# Shaping a minibinder against a SAM-dependent methyltransferase

An isoleucine sits on a strand of this SAM-dependent methyltransferase, offering a greasy foothold to an incoming protein. The surrounding site includes aromatic rings, a helix bearing a glutamine, and loops dotted with acidic side chains. We follow a 69-residue minibinder as it is mutated against this surface. Every structure and outcome here comes from computational prediction, not from an experiment.

Target sequence: MEICGSAYERQKVRNENDFYPTPHSIVKLLANYSEWESLYVWEPCAGDFRLVEALQTRDYKVIATDLDQGQDFFDFKEAPCPHLMTNPPFKMIRPFIDHAFAIGVERMVLVCPKRLWACKKGWEQFHRHRPARFINLNWREDYLGKGGSPDRALAISIWESPNASRCQYEVWSKPYE

Starting binder: MARRRKVNRAVIVTDEDGKQIATINAKVPADQDELTPEDKAEVREDAAHFKDFFKNPKSLTLTLKKSKR

Predicted structure:
């Protein structure tokens, strides 16, 4: 069985995840992430550009690409810069992480499911690409705006290197408005 | 005389074949409609920092994304 799907399969999964734009609370949280010294960051899943615009208010130099504009993340042979911040399609998140580091990403911030590491494949990937921080968000997001169905349970995984020696677990509350 | 305040605006990057290949940002006044030659030079300098992704920054077409009103 192939570990990574074809470009068609990846594109198809990407299109399904276009129904789940990054919630504004998450965009605000990521845009306030200011611990990087570099002004250059890649957003390869730009979507409706919410995160790109928020990062730009913080003086990041953002290069934005998106599958719908013909710039398939998995076709990149070399990352445009070593810093990546995005909300990737969750169905492809494991190959996304592996590919990012394979093409030269060094520091990365991803929106991810809370259960990303809580299975056999998650344990294996945590061993080879351990984040420096895993942040459990203590609120739920209704990605589709429908209500009733719970648990858009999100976390943030942060890498300061391709494989950290340890991972700090944190819990954050929703930012005030 | 007050100076015009610059904000980050999106710049659409188009290659020699007319394909939109990325969006990057430039600091320009919010009400500006087009990039000046000086703005374009600065954007091309920034583009060179994105490794070999932009092999020929001089050959890129740079279009300022229209701001909202």
């Amino acid at each position: 069985m192939e570990i990574c799907g074809s470009a068609y399969e990846r594109q198809k999964v990407r299109n399904e995840n276009d129904f789940y734009p990054t919630p504004h609370s998450i965009v605000k949280l990521l845009a306030n992430y200011s611990e990087w010294e570099s002004l250059y960051v890649w957003e390869p899943c730009a979507g409706d550009f919410r995160l790109v615009e928020a990062l730009q208010t913080r003086d990041y130099k953002v290069i934005a690409t998106d599958l719908d504009q013909g710039q398939d993340f998995f076709d990149f042979k070399e990352a445009p810069c070593p810093h990546l911040m995005t909300n990737p399609p969750f169905k492809m998140i494991r190959p996304f992480i592996d590919h990012a580091f394979a093409i030269g990403v060094e520091r990365m911030v991803l929106v991810c499911p809370k259960r990303l590491w809580a299975c056999k494949k998650g344990w294996e990937q945590f061993h080879r690409h351990r984040p420096a921080r895993f942040i459990n968000l203590n609120w739920r997001e209704d990605y589709l705006g429908k209500g009733g169905s719970p648990d858009r349970a999100l976390a943030i995984s942060i890498w300061e290197s391709p494989n950290a020696s340890r991972c700090q677990y944190e819990v954050w509350s929703k930012p005030y408005e | 005389m007050a100076r015009r305040r610059k904000v980050n605006r999106a710049v659409i990057v188009t290659d020699e074949d007319g394909k939109q290949i990325a969006t990057i940002n430039a600091k320009v006044p919010a009400d500006q409609d087009e990039l000046t030659p000086e703005d374009k030079a600065e954007v091309r300098e920034d583009a060179a920092h994105f490794k070999d992704f932009f092999k020929n920054p001089k050959s890129l077409t740079l279009t300022l994304k229209k701001s909202k009103r």

That isoleucine is the target's I63. At the start, the binder's second strand lies across it, with binder T23 pairing backbone to backbone with target A64. A binder loop carrying F50, F53 and F54 covers I63 and nearby target residues Y40, F76 and P80. Each design is built on, and compared with, the best so far: the incumbent.

## I24→M, T63→K and K66→R

Should the binder carry I24→M, T63→K and K66→R, its predicted affinity rises. M24, on the second strand, rests against target I63 just as the isoleucine did, while the two loop positions make no lasting contact before or after. Binder F53 newly reaches target T65 and Q71, which may help, but no single mutation can take the credit. All three carry forward.

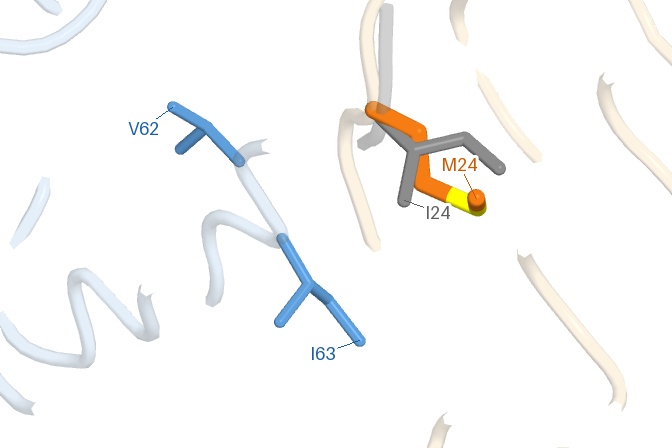
Binder I24→M beside target V62 and I63, with the old side chain gray, the new one orange and target residues blue. Only one of the repeated predictions is pictured each time, with dashes for its possible hydrogen bonds; some don't hold up in repeat predictions, and the text doesn't count them.

## I21→L and F50→H

For the I21→L and F50→H variant, predicted affinity falls sharply, and no reliable bound arrangement emerges. Binder I21 only grazed target T65 and Q71, whereas F50 nestled among target Y40, I63, P80 and C81. A smaller, more polar histidine plausibly suits that greasy patch poorly, though this design cannot separate the two mutations. The incumbent stays.

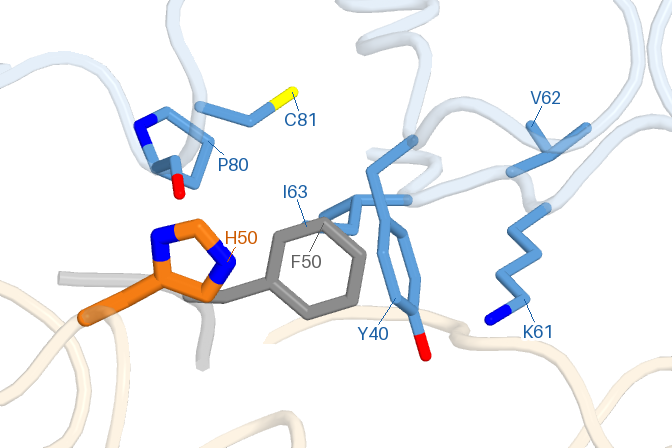
Binder F50→H with target Y40, K61, V62, I63, P80 and C81.

## I21→L and A22→G

With I21→L and A22→G applied, modelled binding is enhanced. Both sit on the second strand. L21 brushes target T65 and Q71 as before, and G22 gives up alanine's packing on target I63 for glancing contacts. Binder Q20 regains a backbone hydrogen bond to target Q71, perhaps because glycine lets the strand settle differently.

This becomes the incumbent. Since L21 is tolerated here, F50→H looks the likelier cause of the previous collapse.

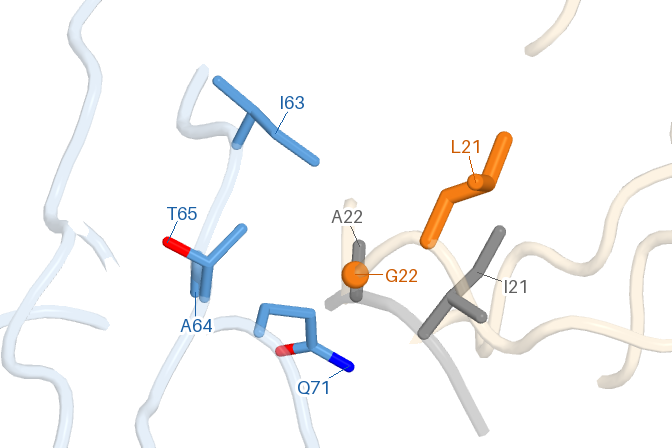
Binder A22→G and I21→L with target I63, A64, T65 and Q71.

## L21→S

Within the binder, the L21→S change greatly decreases predicted affinity. Serine adds a hydrogen bond to target Q71, which leucine hardly reached, so the contacts do not explain the drop. A bulky hydrophobic residue here may support the binder's own fold. L21 stays.

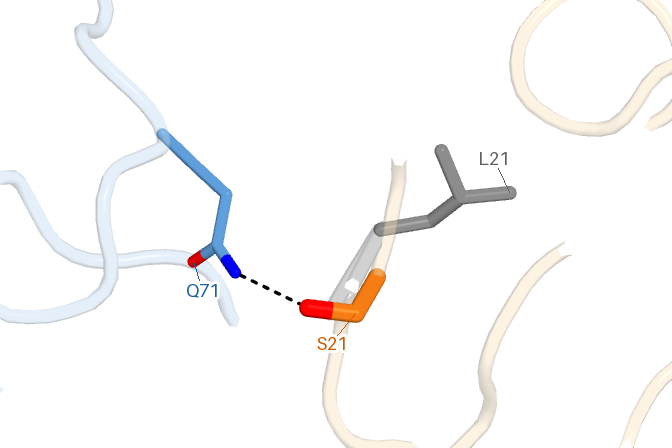
Binder L21→S next to target Q71.

## N8→H

Following N8→H, the complex shows essentially unchanged predicted binding. On the binder's first strand, histidine reproduces asparagine's role, leaning on target Q56 and hydrogen bonding to its backbone. Binder N25 gains a hydrogen bond to Q56, while binder K27 loses its salt bridge to target D59. The incumbent holds.

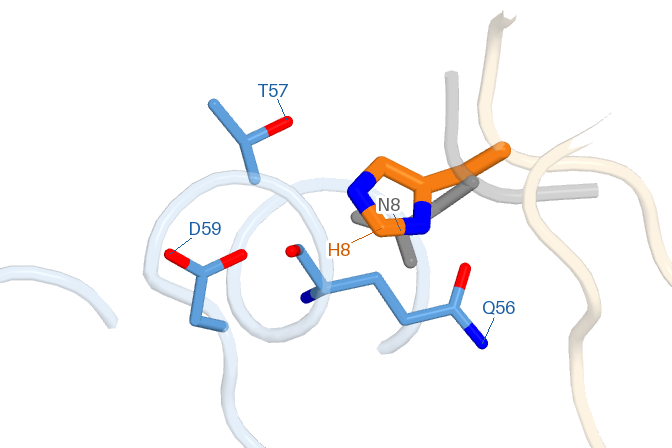
Binder N8→H with target Q56, T57 and D59.

## A10→S

Should the binder carry A10→S, its affinity is expected to rise. Alanine at this first-strand position had no persistent partner, but serine's hydroxyl hydrogen bonds to target Q56. Binder N25 also bonds to Q56, and binder M24 shifts from target I63 to Y40. A glutamine amide can both donate and accept hydrogen bonds, so small polar neighbors probably suit it. S10 joins the incumbent.

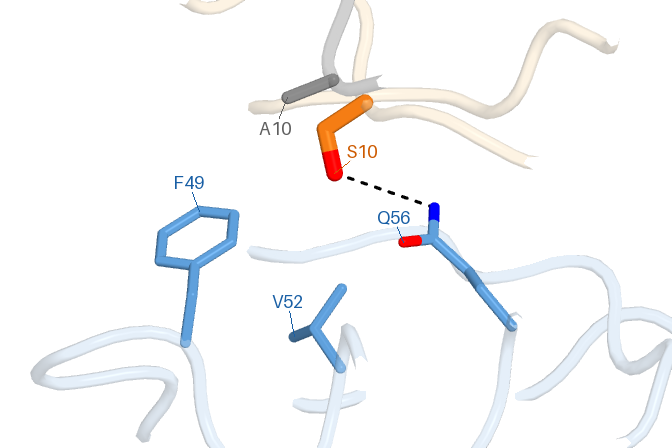
Binder A10→S with target F49, V52 and Q56.

## N8→T, D46→E and F53→Y

For the variant with N8→T, D46→E and F53→Y, computed affinity falls steeply. T8 still touches target Q56 but loses the hydrogen bond to its backbone. In the binder's helix, E46 keeps a hydrogen bond to target Y40 but no longer packs against it. In the loop, Y53 retains target F76 and P80 and adds I63.

The lost bond or an awkwardly placed tyrosine hydroxyl could be costly, but the blame cannot be assigned. None is kept.

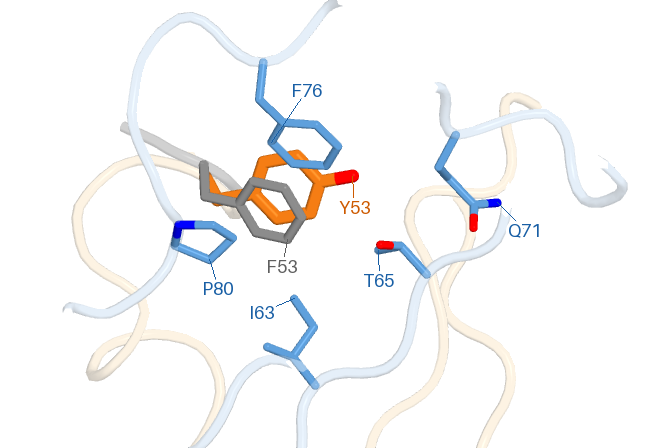
Binder F53→Y with target I63, T65, Q71, F76 and P80.

## R9→G and F54→H

With R9→G and F54→H applied, predicted binding is greatly reduced. Binder R9 only skimmed target Q56. G9 bonds to it through the backbone, but binder N8 and S10 lose their hydrogen bonds there. H54 drops phenylalanine's light touch on target I63. Glycine may loosen the first strand, or histidine may weaken the hydrophobic loop. The incumbent stands.

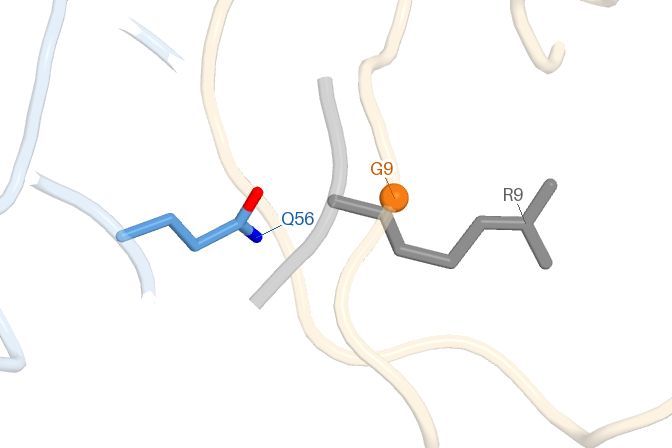
Binder R9→G beside target Q56.

## F50→Y

Within the binder, the F50→Y change does not appreciably alter modelled affinity. Tyrosine fills the same spot among target Y40, I63, P80 and C81. Taken with the histidine design, this suggests that the patch favors a six-membered aromatic ring and has room for a hydroxyl. F50 remains.

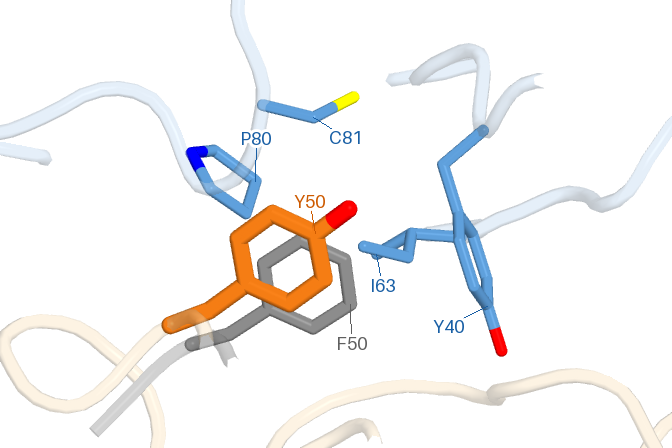
Binder F50→Y with target Y40, I63, P80 and C81.

## R9→K and F54→K

Following R9→K and F54→K, the complex shows impaired predicted binding. K9 grazes target Q56 much as arginine did. K54 loses touch with target I63, and neighboring binder F53 slips off target F76. The mutation at 9 is conservative, so putting a charge in the hydrophobic loop is the stronger suspect, although it is not tested alone. Neither is adopted.

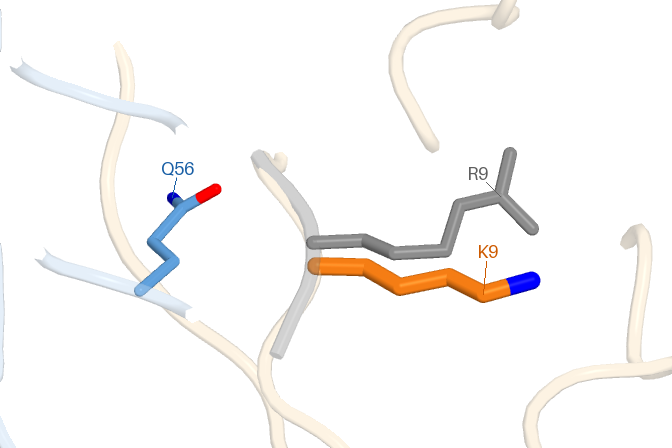
Binder R9→K beside target Q56.

## N25→T

Should the binder carry N25→T, its predicted affinity holds steady. On the second strand, threonine preserves the hydrogen bond to target Q56 and the packing on target K61. It also leans on Q56 and bonds to the backbone of target V62. One small polar side chain apparently substitutes for another, and the incumbent keeps N25.

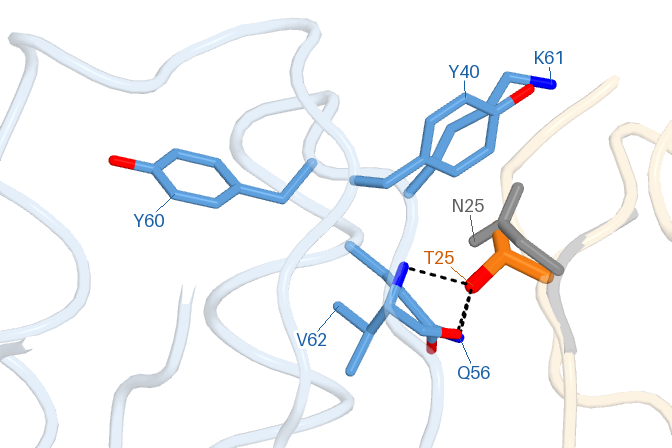
Binder N25→T with target Y40, Q56, Y60, K61 and V62.

## N8→H alongside S10

For the N8→H variant, now with S10 present, computed affinity stays level. Histidine still rests on target Q56 but trades the hydrogen bond to its backbone for one to target D59, which it also packs against. The exchange seems about even, so N8 stays.

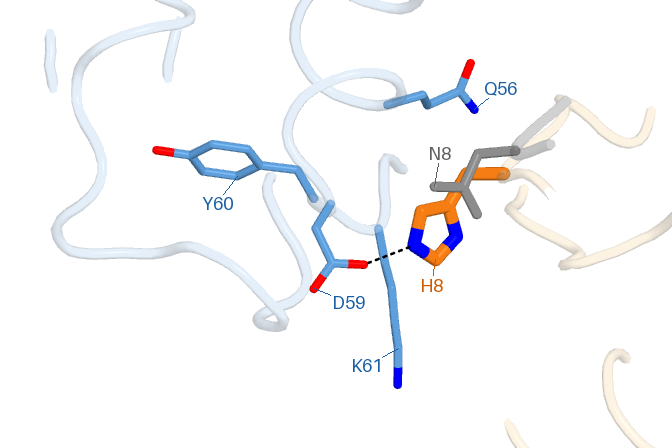
Binder N8→H with target Q56, D59, Y60 and K61.

## K65→P

With K65→P applied, binding is predicted to be enhanced. The lysine, in a loop near the binder's C-terminus, lay against target F49, while proline has no regular partner. Elsewhere, binder T23 gains a hydrogen bond to the backbone of target A64, and binder F53 reaches target W42 and T65. Proline restricts the backbone, so the benefit may come indirectly from a stiffer loop. P65 carries forward.

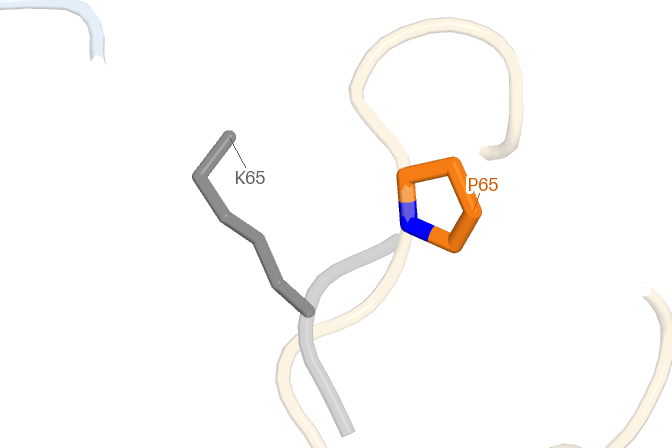
Binder K65→P, with the old binder laid onto the new pose and no target residue close enough to draw.

## D52→E and F53→R

Within the binder, the combined D52→E and F53→R change increases predicted affinity. D52 had no stable contact, but the longer E52 packs against target F76 and E78 and hydrogen bonds to the backbone of target K77 and E78. R53 keeps F76 while giving up phenylalanine's contacts with target W42, T65 and P80.

Glutamate's extra reach may outweigh the lost packing, and arginine's charge may offset the nearby acids. Their contributions are not separated, and both enter the incumbent.

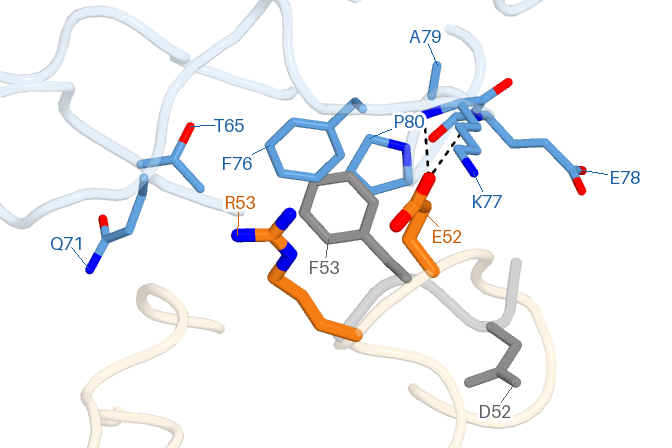
Binder F53→R and D52→E with target T65, Q71, F76, K77, E78, A79 and P80.

## N25→F

Following N25→F, the complex shows impaired modelled binding. Asparagine hydrogen bonded to target Y40, Q56 and V62. Phenylalanine instead presses against target F49, V52, Q56, V62 and A64, and binder N8 and S10 lose their hydrogen bonds to Q56 too. Extra hydrophobic contact seemingly cannot repay the disrupted polar network, which threonine had largely preserved. N25 stays.

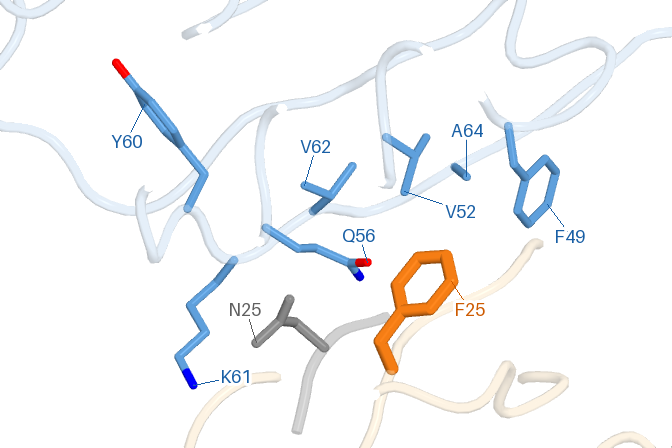
Binder N25→F with target F49, V52, Q56, Y60, K61, V62 and A64.

## K19→L, M24→Q and K51→A

Should the binder carry K19→L, M24→Q and K51→A, its predicted affinity plunges, and the complex has no dependable pose. Binder K19 was only marginally near target G70, and M24 near target Y40 and V62. K51 did more, packing against target E78, forming a salt bridge with it and pairing backbones with target P80.

Alanine cannot make that salt bridge, and a polar glutamine might unsettle the second strand, but no mutation is isolated. All are discarded.

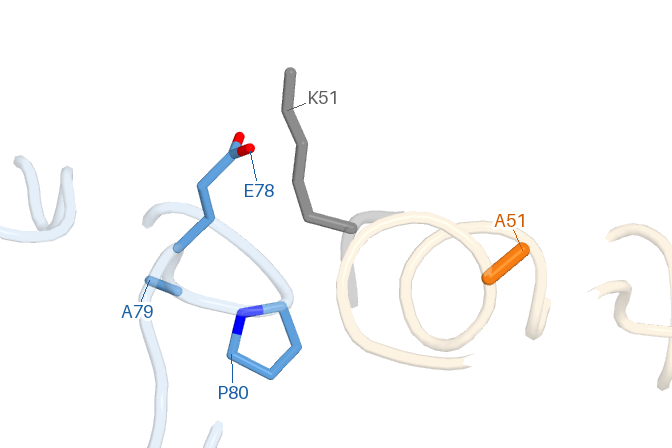
Binder K51→A, with the variant laid onto the earlier design's pose beside target E78, A79 and P80.

## What this target wants

The best design overall is the one that adds D52→E and F53→R. It also carries A10→S, I21→L, A22→G, I24→M, T63→K, K65→P and K66→R. Its predicted binding is far better than the starting binder's, and the interface is modelled with confidence.

Final binder: MARRRKVNRSVIVTDEDGKQLGTMNAKVPADQDELTPEDKAEVREDAAHFKERFKNPKSLTLKLPRSKR

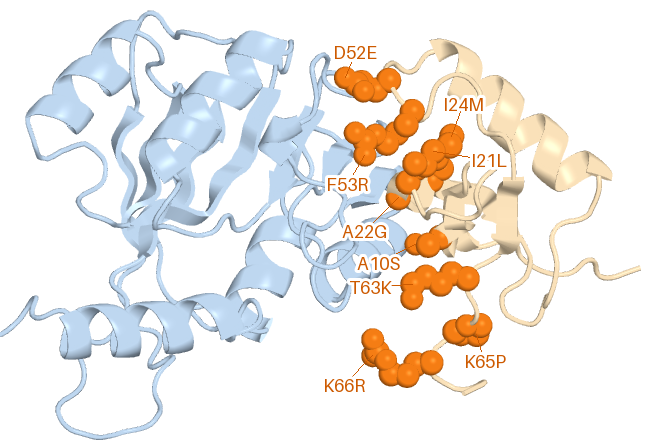
The final complex, with the target pale blue, the binder pale orange and side chains that differ from the start as orange spheres.

Over target I63 and its hydrophobic neighbors, the predictions favor phenylalanine or tyrosine at binder 50 and phenylalanine at 54. Around target Q56, they favor hydrogen bonders: asparagine or histidine at binder 8, serine at 10, and asparagine or threonine at 25. Along the target loop from F76 to P80, they favor binder K51 with the E52 and R53 pair.

The best model also keeps binder T23 paired with target A64, and salt bridges from binder K27, D46 and R66 to target D59, K61 and E53, respectively. Leucine at binder 21 and proline at 65 are favored despite little direct contact, probably for their effect on the binder's shape.

The predictions argue against serine at binder 21 and phenylalanine at 25. Less certainly, since these came with other mutations, they discourage histidine at 50, polar or charged side chains at 54, and alanine at 51.